Sequence variants of a minibinder against a bacterial ethanolamine utilization protein

Target, ethanolamine utilization protein: MSKKPQLYKFKDIENRLHTLEPGKSYIKPFVTSKVSNTMCGGLNFLNKVSVPWDLTCDEIIYCMEGTFRLTCDGESYICNPGDVLYIPKDNHIAYECDEKCVIFYAAYPHDWKQKAGITFVPGIDPEDMPQ

Starting binder: GTLYRAYLVDRDGRILPKHREPGYEPPVHNADDYDDDDELQSAIAVEAQRMRAEHLAEAGDDDVDVVVFISHQ

All structures and binding outcomes were computed predictions, and none was tested experimentally.

(1) The Val46→Trp + Val66→Leu variant was predicted to bind less well than the parent sequence, meaning the best design so far, which was replaced only when a variant improved on it. In the binder's helix, Trp46 kept the contacts with target Ile27 and Trp53 and added Ser25, Val51 and Tyr95, while strand residue Leu66 reached target Ile118. Binder Arg50, however, lost its hydrogen bond to target Gly23. The larger side chains may have disturbed the fit.

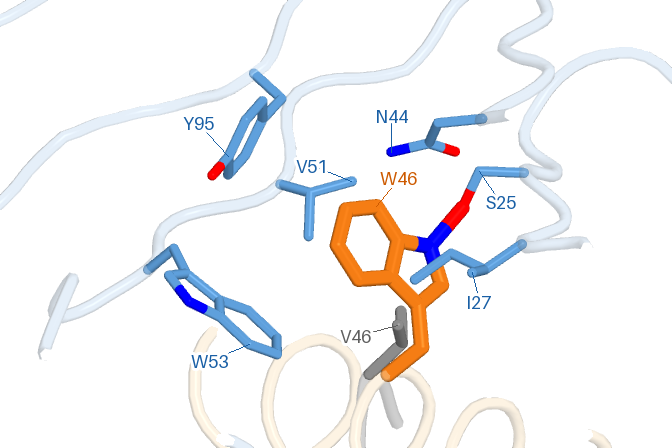
Val46→Trp, with the old side chain in gray, the new one in orange and target residues including Ser25, Ile27 and Trp53 in blue. Only one of the repeated predictions is pictured each time, with dashes for its possible hydrogen bonds; some don't hold up in repeat predictions, and the text doesn't count them.

(2) For Phe69→Val, the outcome was a binder likely looser than the parent sequence. Phe69, on the binder strand that paired with the target, had rested against target Val121, Asp125, Pro126 and Met129. Valine kept only Val121 and Met129, suggesting that it was too small to span this patch.

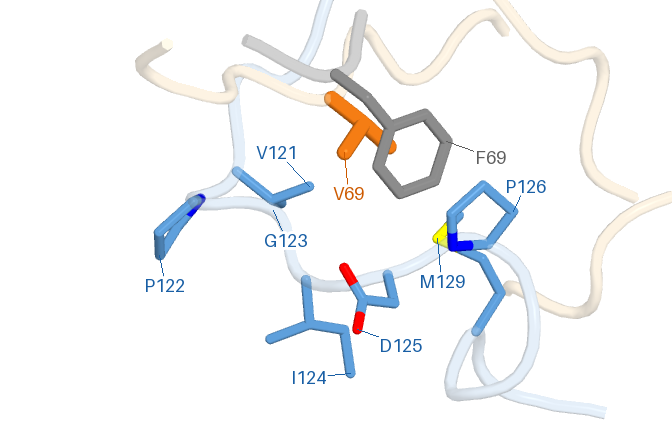
Phe69→Val with target Val121, Asp125, Pro126 and Met129.

(3) With Phe69→His, binding would probably be compromised. Histidine retained target Val121 and Met129 but exchanged Asp125 and Pro126 for Ile124 and Pro130. A smaller, more polar ring apparently suited this largely nonpolar surface less well.

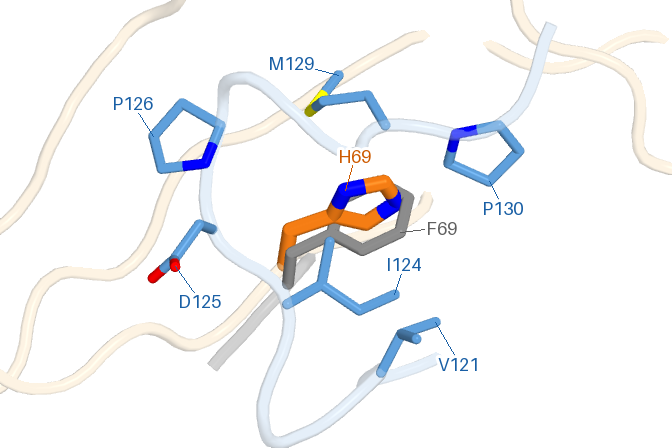
Phe69→His with target Val121, Ile124, Met129 and Pro130.

(4) After Tyr34→Glu, the modelled binder held the target far more loosely than the parent sequence did. This loop position lost its contact with target Tyr26, and binder Asp35 and Asp38 lost their respective salt bridges to target Lys28 and Lys34. Replacing a ring with another acid may have unsettled this already acidic segment.

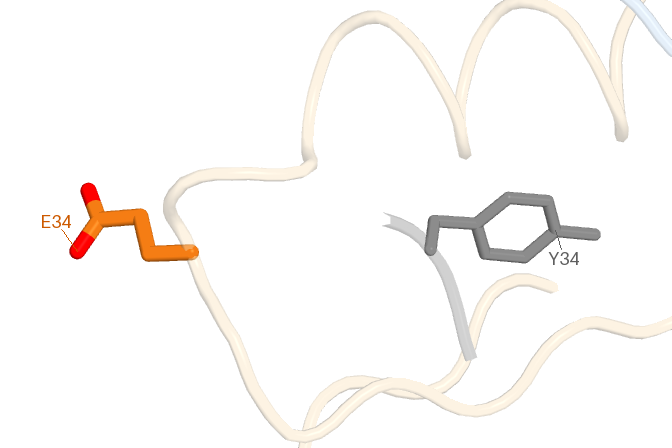
Tyr34→Glu, with the old binder laid onto the new pose and no target residue near enough to draw.

(5) Where Arg5→Ile + Arg52→Val was introduced, predicted affinity fell sharply. Binder Arg5 had formed salt bridges with target Asp125 and Glu127, and binder Arg52 had hydrogen-bonded to the backbone of target Ala116 and Gly117. Neither nonpolar side chain could make such bonds, but the variant could not be placed reliably, and the two effects were not separated.

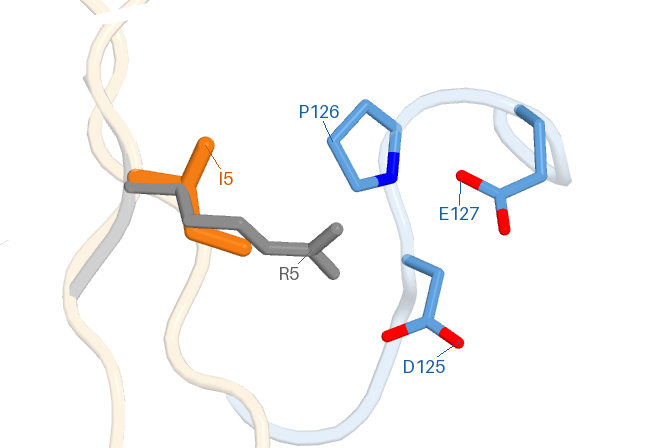
Arg5→Ile with target Asp125, Pro126 and Glu127.

(6) Modelling of Tyr4→Ile + Arg50→Lys indicated greatly impaired binding. On the binder's first strand, Ile4 lost the tyrosine's contact with target Phe120, as did binder Ile44 its own. Lys50 kept the hydrogen bond to target Gly23 but no longer touched Val51. Reduced nonpolar packing at either site may have contributed.

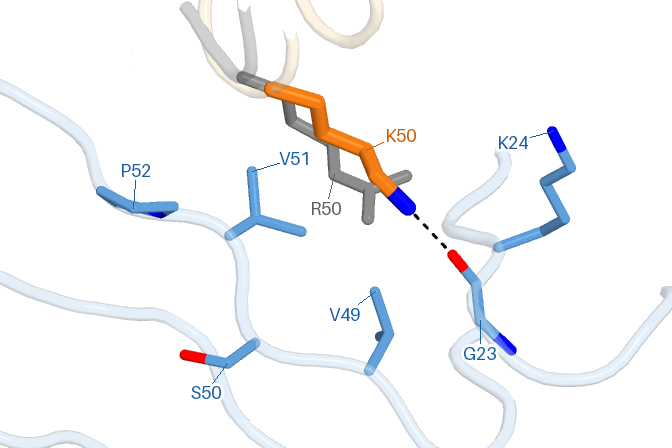
Arg50→Lys with target Gly23, Val49 and Val51.

(7) The Glu39→Met + Ala48→Leu variant was expected to be far less able to bind. In the helix, Glu39 had formed a salt bridge with target Lys28 and a hydrogen bond with Tyr26, while binder Ala48 lay against target Ile118. Lost polar pairing and crowding were both plausible, but no dependable bound structure emerged to distinguish them.

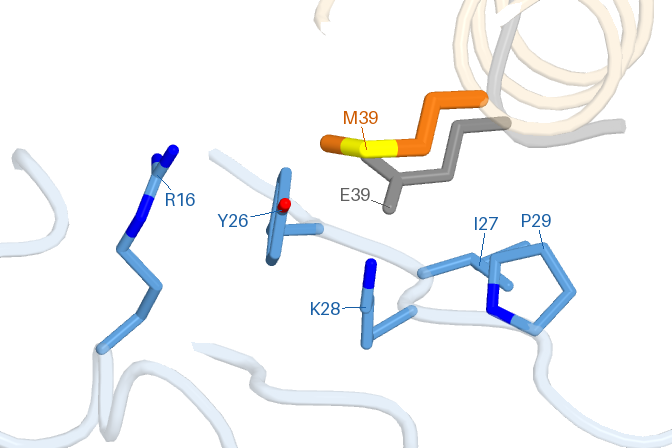
Glu39→Met with target Arg16, Tyr26 and Lys28.

(8) For Asp38→Asn + Arg52→Thr, the outcome was a binder likely much looser than the parent sequence. Asparagine lacked the charge that had paired binder Asp38 with target Lys34 and Lys113, and threonine was probably too short to reach the backbone of target Ala116 and Gly117. The variant's placement was uncertain, so its contacts were unknown.

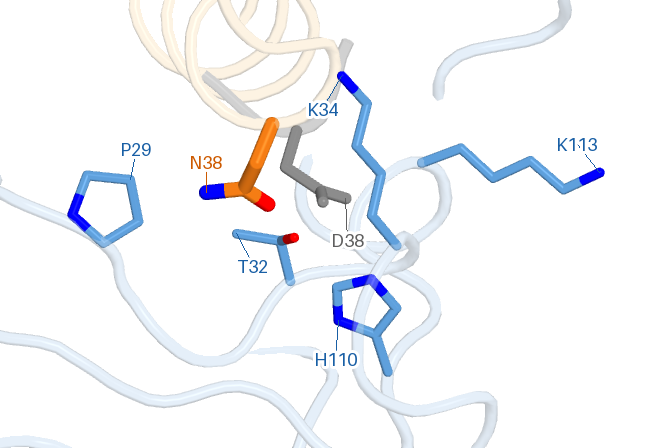
Asp38→Asn with target Thr32, Lys34 and Lys113.

(9) With Ala45→Val, binding would probably be improved. From the middle of the helix, alanine had touched only target Trp112, whereas valine also reached Trp53, Lys113, Ala116 and Ile118. The branched side chain appeared to fill a mostly hydrophobic hollow. The edit was carried forward.

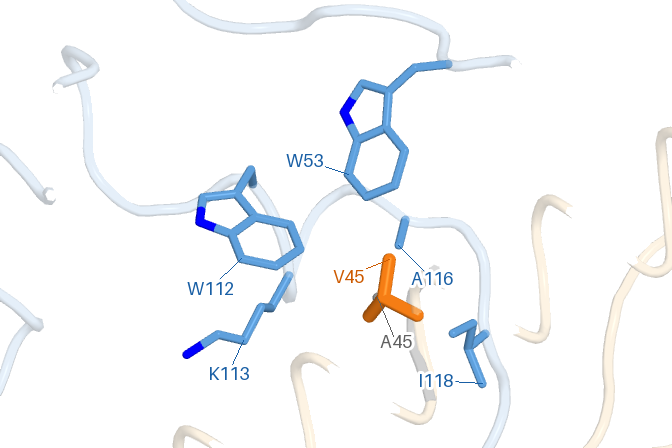
Ala45→Val with target Trp53, Trp112, Lys113, Ala116 and Ile118.

(10) After Glu39→Tyr + Ser42→Tyr, the binder was predicted to hold on about as tightly as the parent sequence. Position 39 gave up salt bridges to target Arg16 and Lys28, while binder Tyr42 gained a hydrogen bond to target Ser25 and packing against Tyr26 and Trp53. Gains and losses may have cancelled, and neither edit was retained.

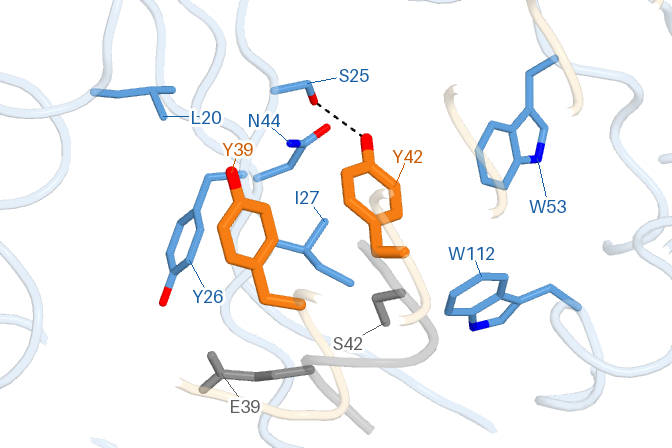
Glu39→Tyr + Ser42→Tyr with target Ser25, Tyr26, Trp53 and Trp112.

(11) Where Ser42→Asp + Phe69→Arg was introduced, computed affinity declined. Asp42 gained a salt bridge to target Lys113. Arg69 hydrogen-bonded to the backbone of target Ile124 but left Pro126, and binder Arg5 lost its salt bridge to target Asp125. The earlier edits at position 69 made removal of phenylalanine a plausible cause, although it was not isolated here.

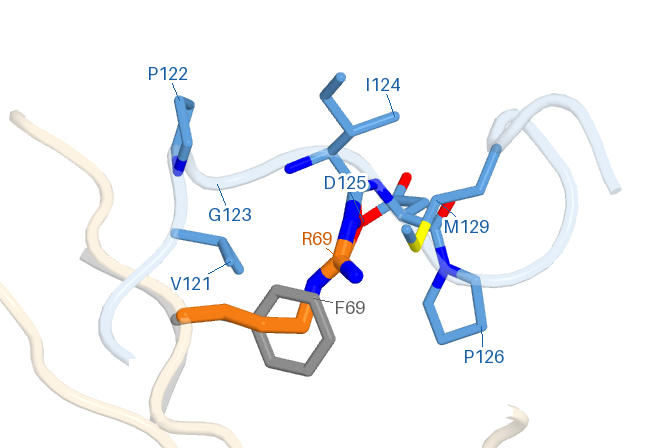
Phe69→Arg with target Ile124, Asp125, Pro126 and Met129.

(12) Modelling of Tyr4→Lys indicated impaired binding. Tyrosine had leaned against target Phe120, whereas lysine found no lasting partner. A flexible, charged side chain was apparently a poor substitute for contact between aromatic rings.

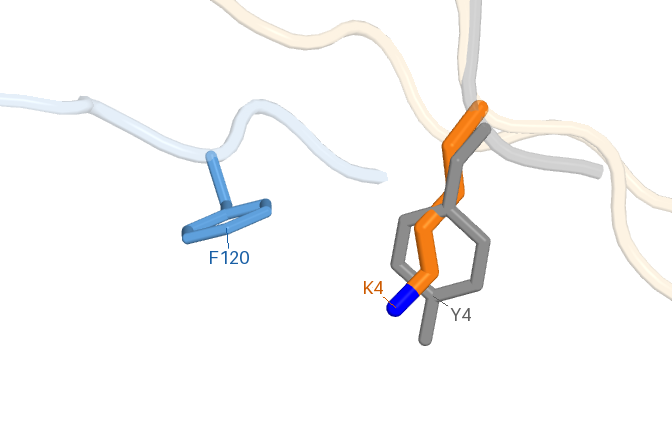
Tyr4→Lys with target Phe120.

(13) The Glu39→Trp + Phe69→Val variant was predicted to be much less able to bind, and its position on the target was unresolved. Tryptophan could not reproduce the glutamate's salt bridges to target Arg16 and Lys28. This may have compounded the packing lost with Phe69→Val alone.

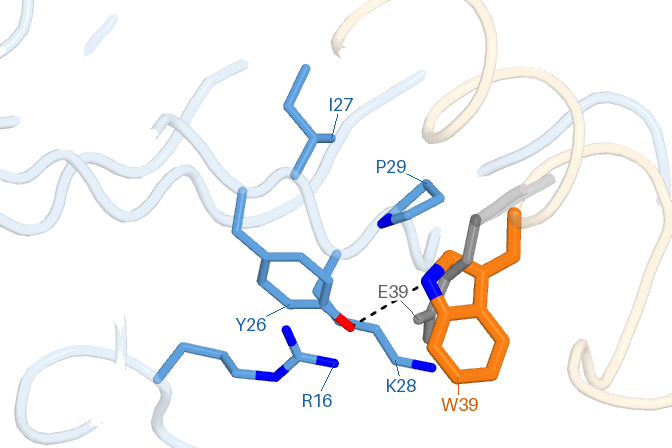
Glu39→Trp with target Arg16, Tyr26 and Lys28.

(14) For Tyr34→Phe + Gln49→His, the outcome was a binder likely tighter than the parent sequence. Phe34 settled against target Tyr26, which the parent's tyrosine had only grazed. In the helix, His49 kept target Trp53 and added Asp54. Either ring might have improved packing, and both edits were carried forward.

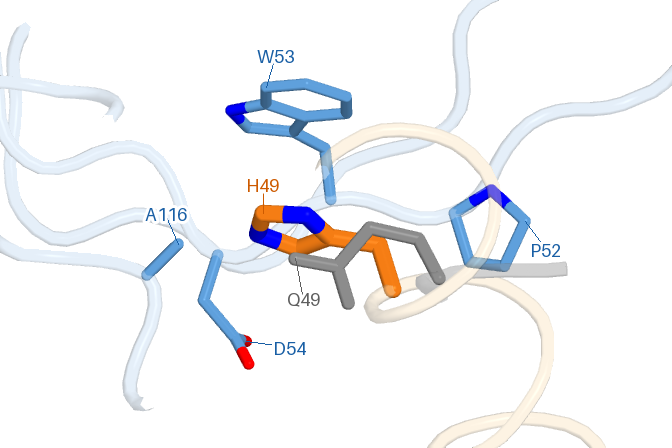
Gln49→His with target Pro52, Trp53 and Asp54.

(15) With Phe34→Met, binding would probably be weakened. Methionine did not maintain the contact with target Tyr26, and binder Glu39 lost its salt bridge to target Lys28. Together with Tyr34→Glu, this suggested that an aromatic ring helped position the binder's neighbouring acidic residues.

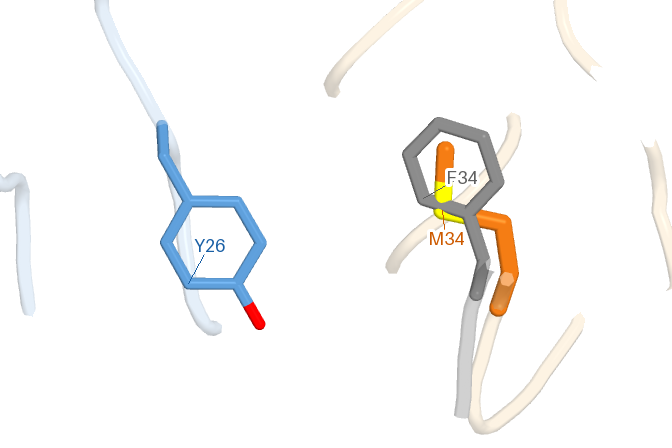
Phe34→Met with target Tyr26.

(16) After Gln41→Trp, the modelled binder held the target about as tightly as the parent sequence did. This helix position kept target Lys113 and added Gln114, but a backbone hydrogen bond between binder Asp38 and target Lys113 disappeared. The exchange seemed even, and the parent sequence was unchanged.

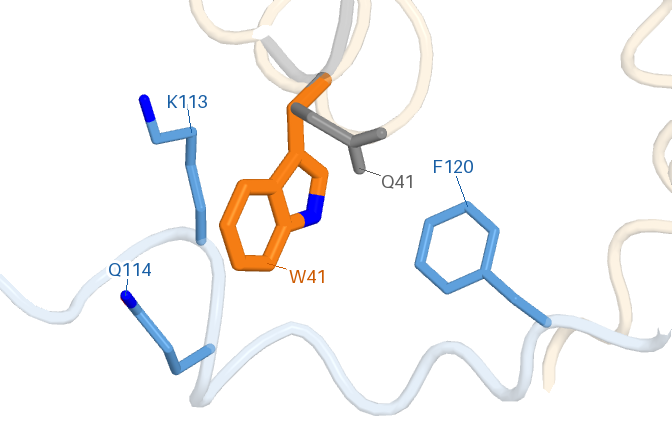
Gln41→Trp with target Lys113, Gln114 and Phe120.

(17) Where Asp38→Lys was introduced, predicted affinity dropped steeply. The aspartate, near the start of the helix, had paired with target Lys34 and Lys113. Reversing its charge probably turned attraction into repulsion, although the complex was too uncertain to show this.

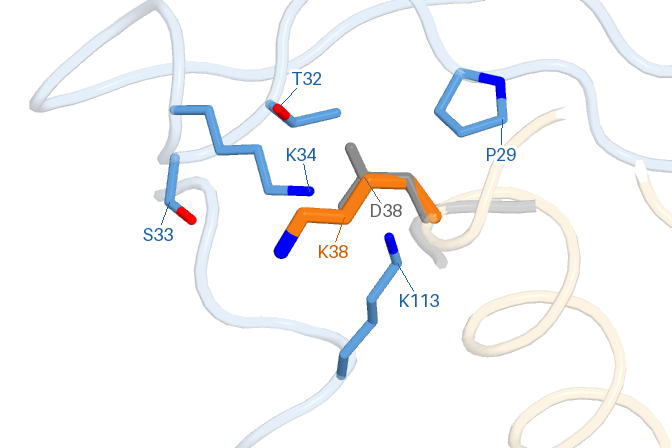
Asp38→Lys, laid onto the earlier design's pose, with target Thr32, Lys34 and Lys113.

(18) Modelling of Gln41→Trp + Arg50→Met indicated improved binding. Met50 exchanged a hydrogen bond to target Gly23 for nonpolar packing against Val49 and Val51, while binder Trp41 contacted target Lys113, Gln114 and now Phe120. Because Gln41→Trp alone had been neutral, the gain probably came from methionine, by itself or together with tryptophan. Both edits were kept.

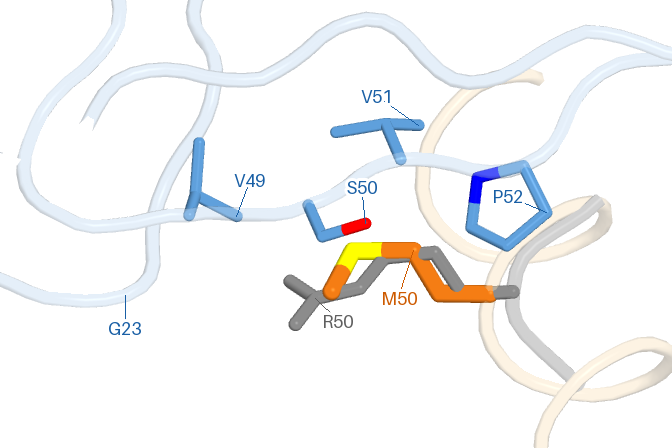
Arg50→Met with target Gly23, Val49 and Val51.

The best design carried Tyr34→Phe + Gln41→Trp + Ala45→Val + Gln49→His + Arg50→Met. It was predicted to bind far better than the starting binder, with a confidently modelled interface.

Final binder: GTLYRAYLVDRDGRILPKHREPGYEPPVHNADDFDDDDELWSAIVVEAHMMRAEHLAEAGDDDVDVVVFISHQ

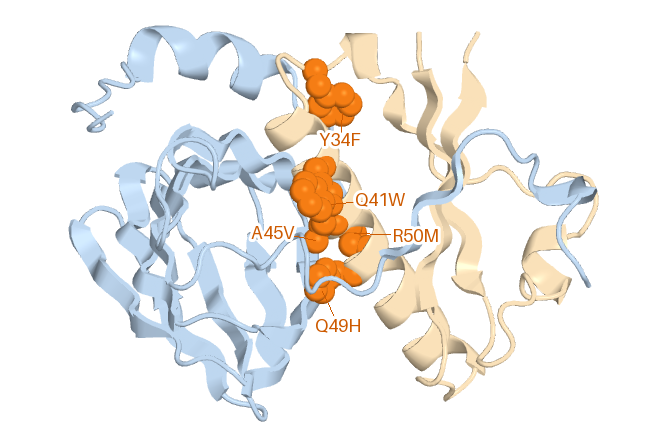
The final complex, with the target in pale blue, the binder in pale orange and side chains differing from the start as orange spheres.

Overall, the predictions favored a binder helix with a largely nonpolar face and an acidic start. Val45 fitted among target Trp53, Trp112 and Ile118, and binder Met50, alongside Trp41, covered target Val49 and Val51. Binder His49, favored together with Phe34, lay against target Trp53. Binder Asp38 paired with target Lys34 and Lys113, and binder Asp35 and Glu39 with target Arg16 and Lys28. Binder residues 66, 68 and 70 provided backbone hydrogen bonds along target Thr119 to Gly123.

The predictions also favored phenylalanine at binder position 69, tyrosine at 4 and an aromatic ring at 34, although the last made no steady contact in the final model. They argued against positive charge at 38, smaller or polar residues at 69, and nonaromatic residues at 4 or 34. On the weaker evidence of paired edits, they discouraged enlarging 46 and 66 together, removing Arg52, or replacing Glu39 without compensating contacts nearby.